# Reading a minibinder's interface with a ModE family regulator

The target is a ModE family transcriptional regulator from Pseudomonadota.

Target sequence: MRVTVGDVIAIGPGKIALLEALDATGSITAAAKSLDMSYRRAWLLIDETNKALKEPAVATAAGGAKGGGSALTDSGRALVALYRQIEDSALAACKTDIKRLLKLLAS

Starting binder sequence: DAENDIIRQLRKSSKKILKTVLKQFPTPEAQAKLSNNQLHSIINAMIRLTKYDEDPKAKKLYKLAKKESKKKKPDPAIVFTILKKVLKVFAN

Predicted complex (target, then binder):
């Protein structure tokens, strides 16, 4: 599921997975590695996510050069929780429709 | 089957995150340093991976993860015991 504001993809599965990885691992380096993503790509996705939101999803500690100050904000955790709740609701609806579809297929 | 493949595709990042977490925090000492937010994030990934799975082992692990998710301060030892079992069930 992708959520757009104008032509910009504000929220999508890649950005949400990265926020979840950051929240679980506690570091952008580990989060990027978990998703087979470069560190630079991870920072670009975080920057895009923050710019698309009224409140940033990821905050960095003031003056922190080593990245140890990057963490999800309360807004970032709320965004992830809401996105996954929407996904769960869609999965539940799709599961029913998929079962109906499978009854129409030959195999 | 096709339904299981769709569910797996929707949740594949959760399995990757859990594998990384187990490697990053391999000892009880490392696990004990995890914050409450990190522990809840790990539990939520396990819930996402096990929810709606028809395998009886996955259903039991879903219930265990849900029980731990209700605690104000999850126990790292319990979380990682469940995590190891979850990764066994979903080991391809």
């Amino acid at each position: 599921m992708r959520v757009t504001v104008g032509d910009v993809i504000a929220i999508g599965p890649g950005k949400i997975a990265l926020l979840e990885a950051l929240d679980a691992t506690g570091s952008i380096t580990a989060a990027a590695k978990s998703l087979d993503m470069s560190y630079r790509r991870a920072w670009l996705l975080i920057d895009e996510t923050n710019k698309a939101l009224k409140e940033p999803a990821v905050a960095t500690a003031a003056g922190g050069a080593k990245g140890g100050g990057s963490a999800l904000t309360d807004s970032g955790r709320a965004l992830v929780a809401l996105y996954r709740q929407i996904e769960d609701s869609a999965l539940a609806a799709c599961k029913t429709d998929i079962k109906r579809l499978l009854k129409l297929l030959a195999s | 089957d096709a339904e299981n493949d769709i569910i797996r595709q929707l949740r594949k990042s959760s399995k990757k995150i859990l594998k990384t977490v187990l490697k990053q925090f391999p000892t009880p000492e490392a696990q004990a340093k995890l914050s409450n937010n990190q522990l809840h994030s790990i539990i939520n990934a396990m819930i996402r991976l096990t929810k709606y799975d028809e395998d009886p082992k996955a259903k039991k692990l879903y219930k265990l993860a849900k029980k731990e998710s209700k605690k104000k301060k999850p126990d790292p030892a319990i979380v990682f015991t469940i995590l190891k079992k979850v990764l066994k069930v979903f080991a391809n």

All structures and binding outcomes described here are computed predictions, not measurements.

## Binder helices 1 and 3 and a nearby loop

Q: Binder R11 makes no steady target contact, while R48 forms a salt bridge with target E20 and rests against the like-charged R84. Could R11->K with R48->E give the binder a tighter hold?

A: No, the predicted hold is far looser, and the starting design remains our template, the best design so far. The variant cannot be placed reliably. Glutamate facing target E20 plausibly turns attraction into repulsion, though this pair cannot separate the two mutations.

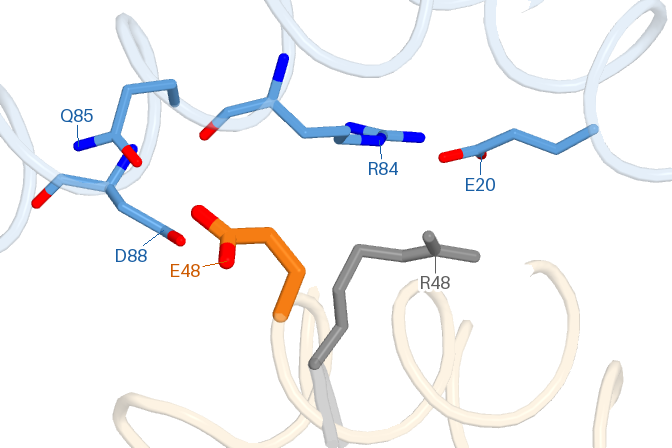
R48->E laid onto the template's pose, with the old side chain gray, the new one orange and target E20, R84, Q85 and D88 blue. Here and below, any dashes link polar atoms that lie close in one sampled model; the description keeps to bonds found in a majority of the models.

Q: Does R11->Y alone, at that same non-contacting position on helix 1, sacrifice binding strength?

A: Yes, a great deal of predicted strength is lost, and no dependable binding arrangement emerges. Arginine has no steady contact to lose, so the contacts do not explain this.

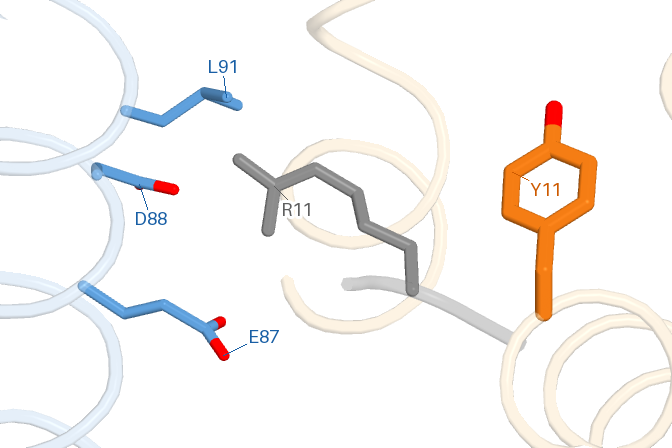
R11->Y laid onto the template's pose, near target E87, D88 and L91.

Q: Binder F25, in a loop, only grazes target A24 and T25. Would you expect F25->I to destabilise the complex?

A: Yes, the complex is likely destabilised, and the binder's placement becomes uncertain. The aromatic ring may support the local fold in a way that the smaller, branched isoleucine cannot.

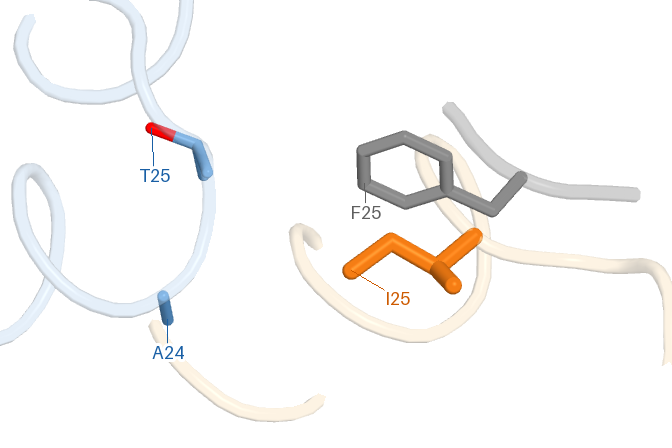
F25->I beside target A24 and T25.

Q: Binder I17, on helix 1, nestles against target E20 and A21. Does the binder bind better with I17->F?

A: No, it is predicted to bind far worse, with no clear docking position. A bulky ring probably cannot fit where isoleucine lies close against the target helix.

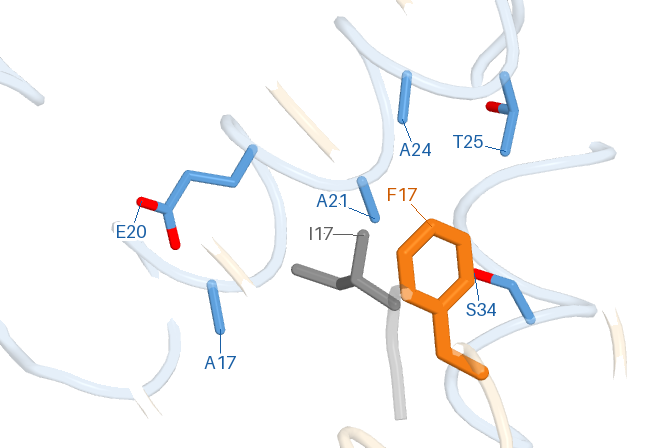
I17->F with target A17, E20, A21 and A24.

Q: Binder Q38, on helix 3, hydrogen-bonds to the backbone of target A24. In which direction does Q38->F shift affinity?

A: Downward; affinity likely drops sharply, and the binding geometry is unresolved. Phenylalanine's side chain cannot supply that hydrogen bond, and its bulk may add to the cost.

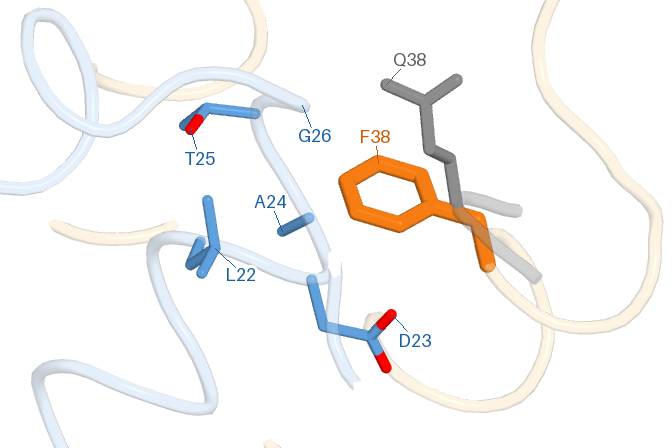
Q38->F laid onto the template's pose, beside target D23, A24, T25 and G26.

Q: Binder L10, on helix 1, brushes target R84 and E87, while binder K51, on helix 3, forms a salt bridge with target D88. Could L10->M with K51->Y tighten the hold?

A: No, the modelled hold stays similar, so the template is unchanged. Methionine skims target L91 and tyrosine leans on target D88. Binder I6 gains contact with target L102, while binder R48 loses its packing against target E20. The new packing may offset the lost salt bridge.

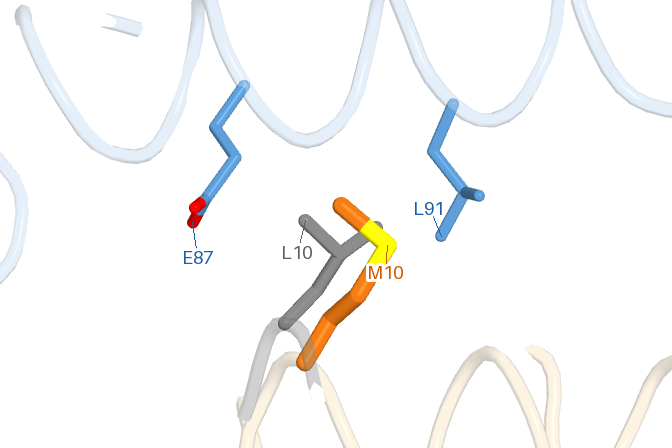
L10->M near target E87 and L91.

Q: Binder N37, on helix 3, lies against target R77. Does N37->L sacrifice binding strength?

A: Yes, predicted strength falls, and the variant has no reliable placement. Leucine is similar in size but nonpolar, so it may be a poorer neighbour for a charged arginine.

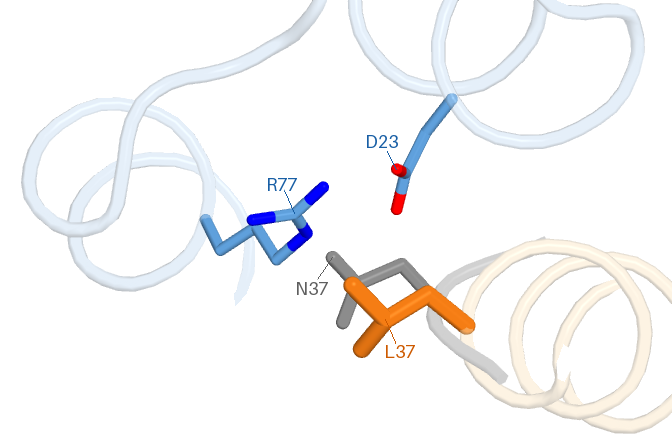
N37->L with target D23 and R77.

Q: Binder S13, on helix 1, makes only glancing contact with target A17, L35 and R84. Would you expect S13->E to destabilise the complex?

A: Yes, it is likely destabilised, leaving the new contacts uncertain. Glutamate could in principle pair with target R84, but there may be too little room for a long, charged side chain.

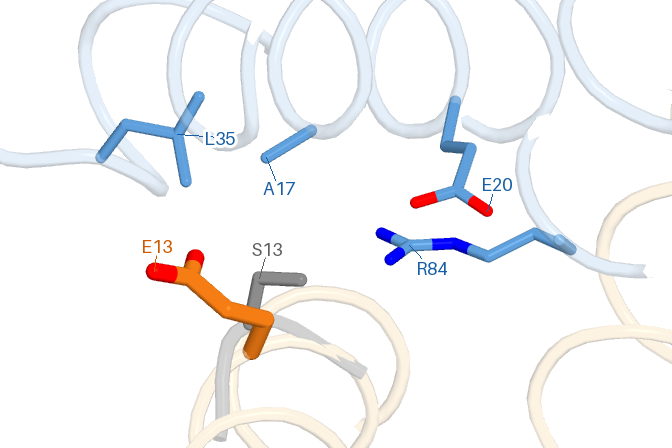
S13->E among target A17, E20, L35 and R84.

Q: Binder T20, on helix 1, rests on target S34, and binder Q38 bonds to the backbone of target A24. Does the binder bind better with T20->V and Q38->R?

A: No, predicted binding is far worse, without a trustworthy docked structure. Valine removes a hydroxyl, and arginine replaces a neutral amide with a longer, charged group. Either could be responsible, although both variants that replace Q38 fare badly.

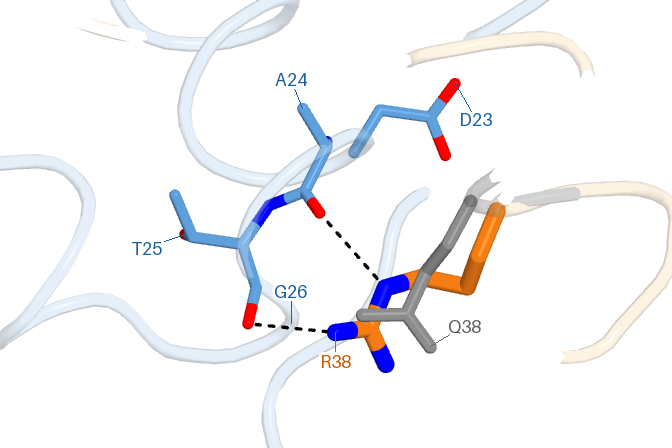
Q38->R beside target D23, A24, T25 and G26.

## Along the target helices bearing E20 and E87

Q: Binder L10 still sits at the fringe of target R84 and E87. Which way does L10->Q shift affinity?

A: Upward; affinity likely rises, and this variant becomes the template. Glutamine hydrogen-bonds to target E87, and binder Q38 gains a bond to the backbone of target T25. An amide probably suits this charged patch better than leucine or methionine because it can donate and accept hydrogen bonds.

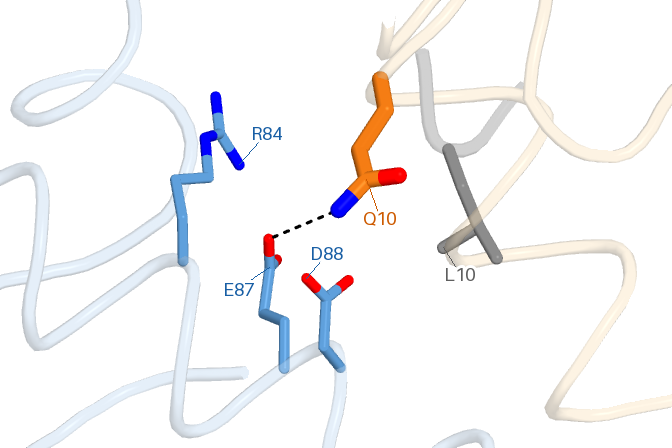
L10->Q, with the old binder laid onto the new pose, near target R84, E87 and D88.

Q: Binder I17 sits against target E20 and A21, and binder I42, on helix 3, just reaches target A24. Could I17->V with I42->A give a tighter hold?

A: No, the predicted hold stays similar, and neither mutation is kept. Valine retains target A21, while alanine has no steady contact. Binder A2, N4 and Q10 gain packing against target L105, I98 and R84, respectively, perhaps compensating. Position 17 seems to accept trimming more readily than added bulk.

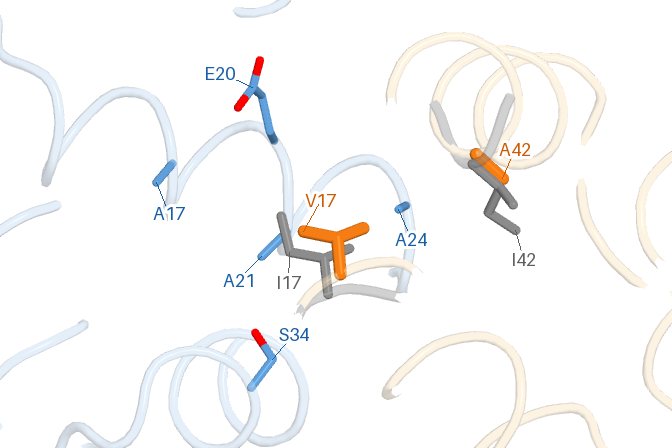
I17->V and I42->A with target E20, A21 and A24.

Q: In this template, binder S13 lightly contacts target A17, E20 and R84. Does S13->K sacrifice binding strength?

A: Yes, computed strength drops steeply, and the binder's position is no longer well defined. Since both charges do worse than serine here, crowding or the cost of burying a charge is a likelier cause than the sign alone.

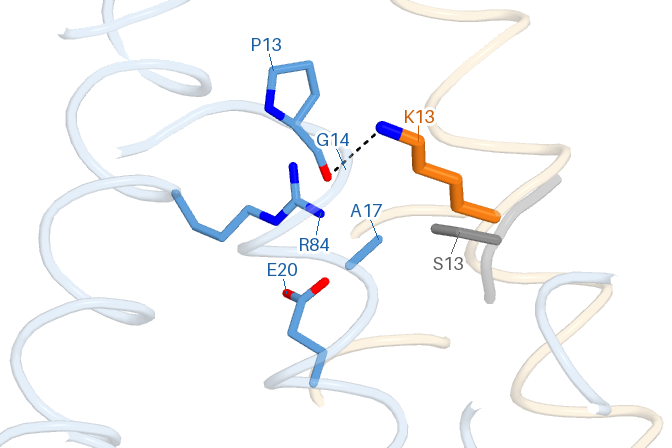
S13->K among target P13, A17, E20 and R84.

Q: Binder I7, on helix 1, presses against target L91, while binder I42 grazes target A24. Would you expect I7->L with I42->T to destabilise the complex?

A: No, stability likely stays the same, and the template stands. Both replacements keep the old contacts, probably because their shapes change little. Binder R48 regains packing against target E20, while binder Y52 loses a hydrogen bond to target D88.

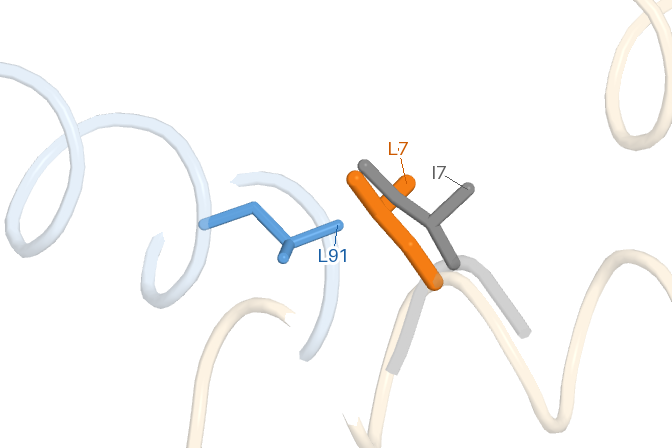
I7->L beside target L91.

## The loop after binder helix 3

Q: Binder D53 sits in this loop and has no steady contact with the target. Does the binder bind better with D53->S?

A: Yes, it is predicted to bind far better, and this variant becomes the template. Serine makes no steady contact either. However, binder Q10 adds packing against target R84 and a hydrogen bond to target D88, and binder R48 settles against target E20. Binder Q38 loses its bond to target T25.

The effect appears indirect. Removing a negative charge may ease the approach to the target's acidic E87 and D88, or serine may alter the loop's shape.

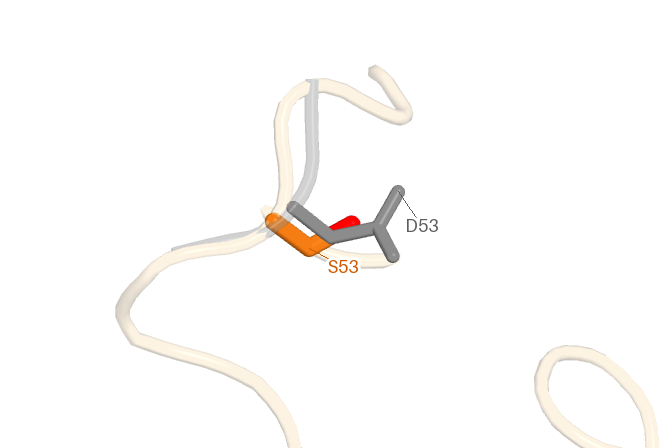
D53->S, with no target residue close enough to be drawn.

## Helix 1 beside target T25 and D36

Q: Binder K16 forms a salt bridge with target D36. In which direction does K16->L shift affinity?

A: Neither; affinity is likely unchanged, and the template keeps lysine. Leucine gives up the salt bridge and lies against target L35. Exposed salt bridges often contribute little, so a hydrophobic contact may be an even trade.

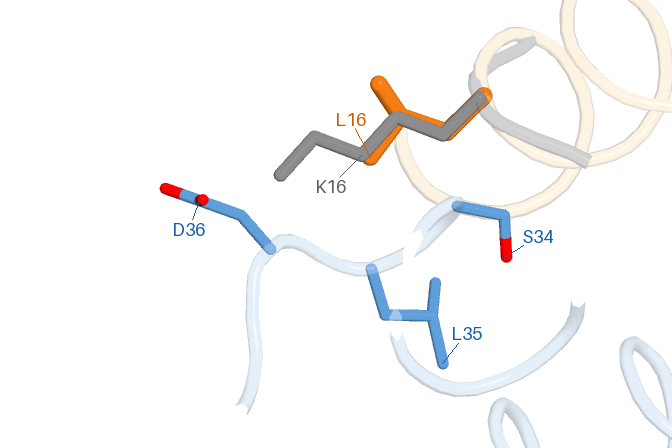
K16->L with target S34, L35 and D36.

Q: Binder V21 rests on target A24, while binder Q24 lies against target T25 and hydrogen-bonds to its backbone. Could V21->P with Q24->M tighten the hold?

A: No, the expected hold is looser. Proline makes no steady contact, and methionine touches target T25 and A30 without the hydrogen bond. Binder T20 shifts from target S34 to T25, and binder Q38 loses its bond to target A24. Proline may distort helix 1, but losing glutamine's amide could matter too.

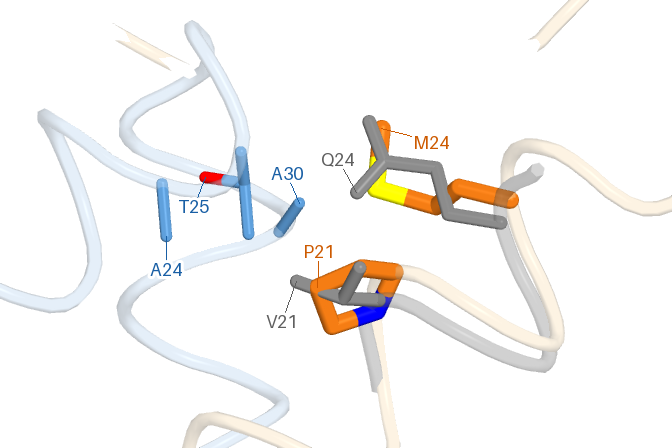
V21->P and Q24->M near target A24, T25 and A30.

## Helix 3 and the ends of helix 1

Q: Binder N4, in the N-terminal loop, brushes target L102. Binder S41, on helix 3, sits against target D23 and A24 and hydrogen-bonds to the backbone of target E20 and A24. Does N4->P with S41->A sacrifice binding strength?

A: No, predicted strength improves, and both mutations join the template. Proline nestles against target L91 and I98. Alanine keeps serine's packing without its hydrogen bonds, and binder I42 closes onto target A24. Better nonpolar contact plausibly outweighs the lost bonds, though neither mutation can be credited alone.

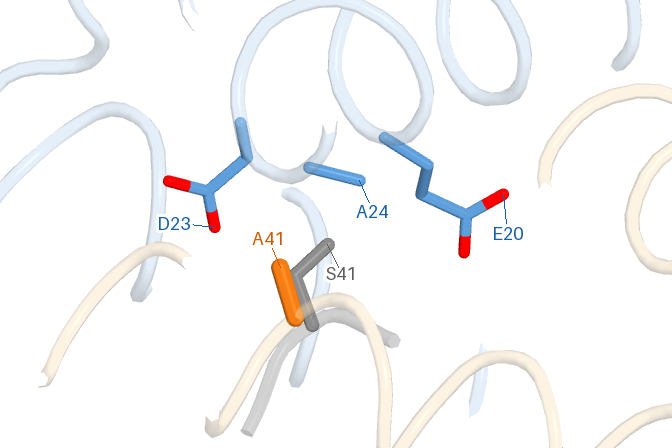
S41->A with target E20, D23 and A24.

Q: Binder R48 still lies against target E20 and R84, forming a salt bridge with the former. Would you expect R48->E alone to destabilise the complex?

A: Yes, the complex is likely destabilised severely. Glutamate touches target R84, but loses the bridge to E20 and sits near the negative D88. Binder Q9 loses contact with target P13, and binder Q10 with target R84 and D88. This acidic neighbourhood seems to favor a positive charge despite the nearby target arginine.

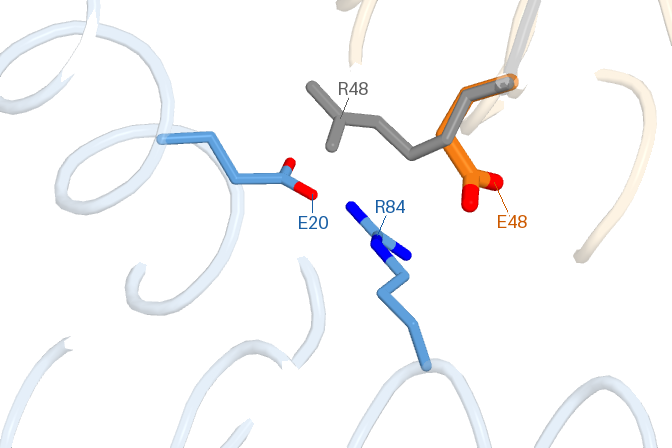
R48->E beside target E20 and R84.

Q: Binder Q24 touches target T25 and bonds to its backbone, and binder A41 fits against target D23 and A24. Does the binder bind better with Q24->D and A41->N?

A: No, modelled binding is far worse. Aspartate trades the T25 contacts for a salt bridge with target K33. Asparagine keeps alanine's contacts and hydrogen-bonds to target D23, while binder N37 bonds to target D23 and R77. Yet binder V21 and I42 both lose their packing against target A24. The larger residue at 41 may wedge the surfaces apart, though the lost backbone bond could also contribute.

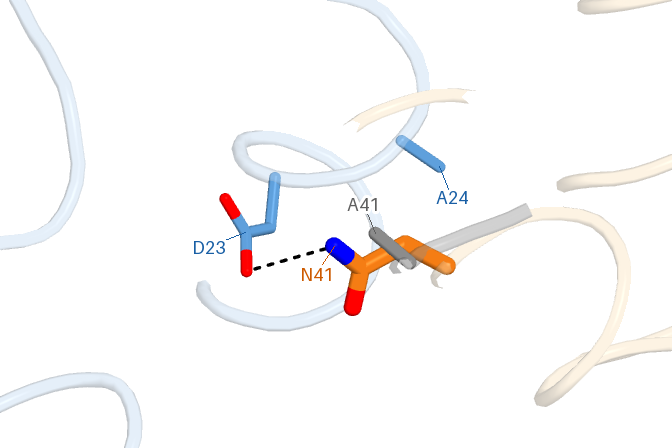
A41->N beside target D23 and A24.

## The whole interface

The best design carries N4->P, L10->Q, S41->A and D53->S, and its predicted binding is far better than that of the start.

Final binder sequence: DAEPDIIRQQRKSSKKILKTVLKQFPTPEAQAKLSNNQLHAIINAMIRLTKYSEDPKAKKLYKLAKKESKKKKPDPAIVFTILKKVLKVFAN

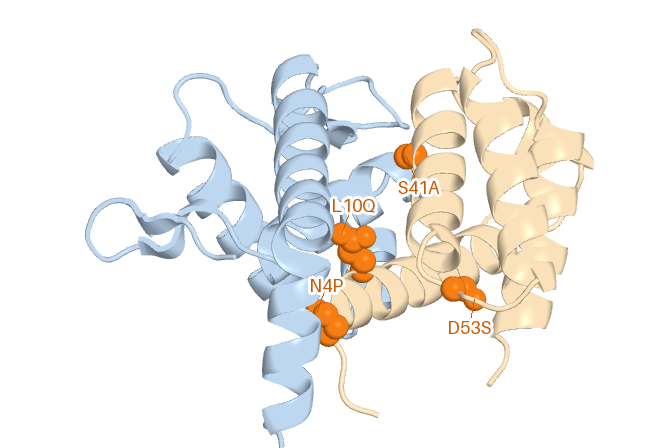
The final complex, with the target pale blue, the binder pale orange and the side chains that differ from the start as orange spheres.

The predictions favor a close, largely nonpolar fit around target A21 and A24, supplied by binder I17, V21, A41 and I42. Beside it, binder Q24 and Q38 offer amides to the target backbone. A second hydrophobic patch, around target L91, takes binder P4, I6, I7 and Y52.

Between these patches, the charged target surface favors a hydrogen-bonding glutamine at binder position 10, facing target E87 and D88, and arginine at 48, facing target E20. Serine is strongly preferred to aspartate at binder position 53, even without direct contact. The salt bridges from binder K16 and K51 appear replaceable.

On the binder, the predictions argue against a negative charge at 48, long charged residues at 13, an aromatic ring at 11, 17 or 38, leucine at 37 and isoleucine in place of F25. Paired mutations also suggest caution with proline at 21, replacing Q24 or enlarging residue 41. Extra polar contacts seem a poor exchange for snug packing around target A24.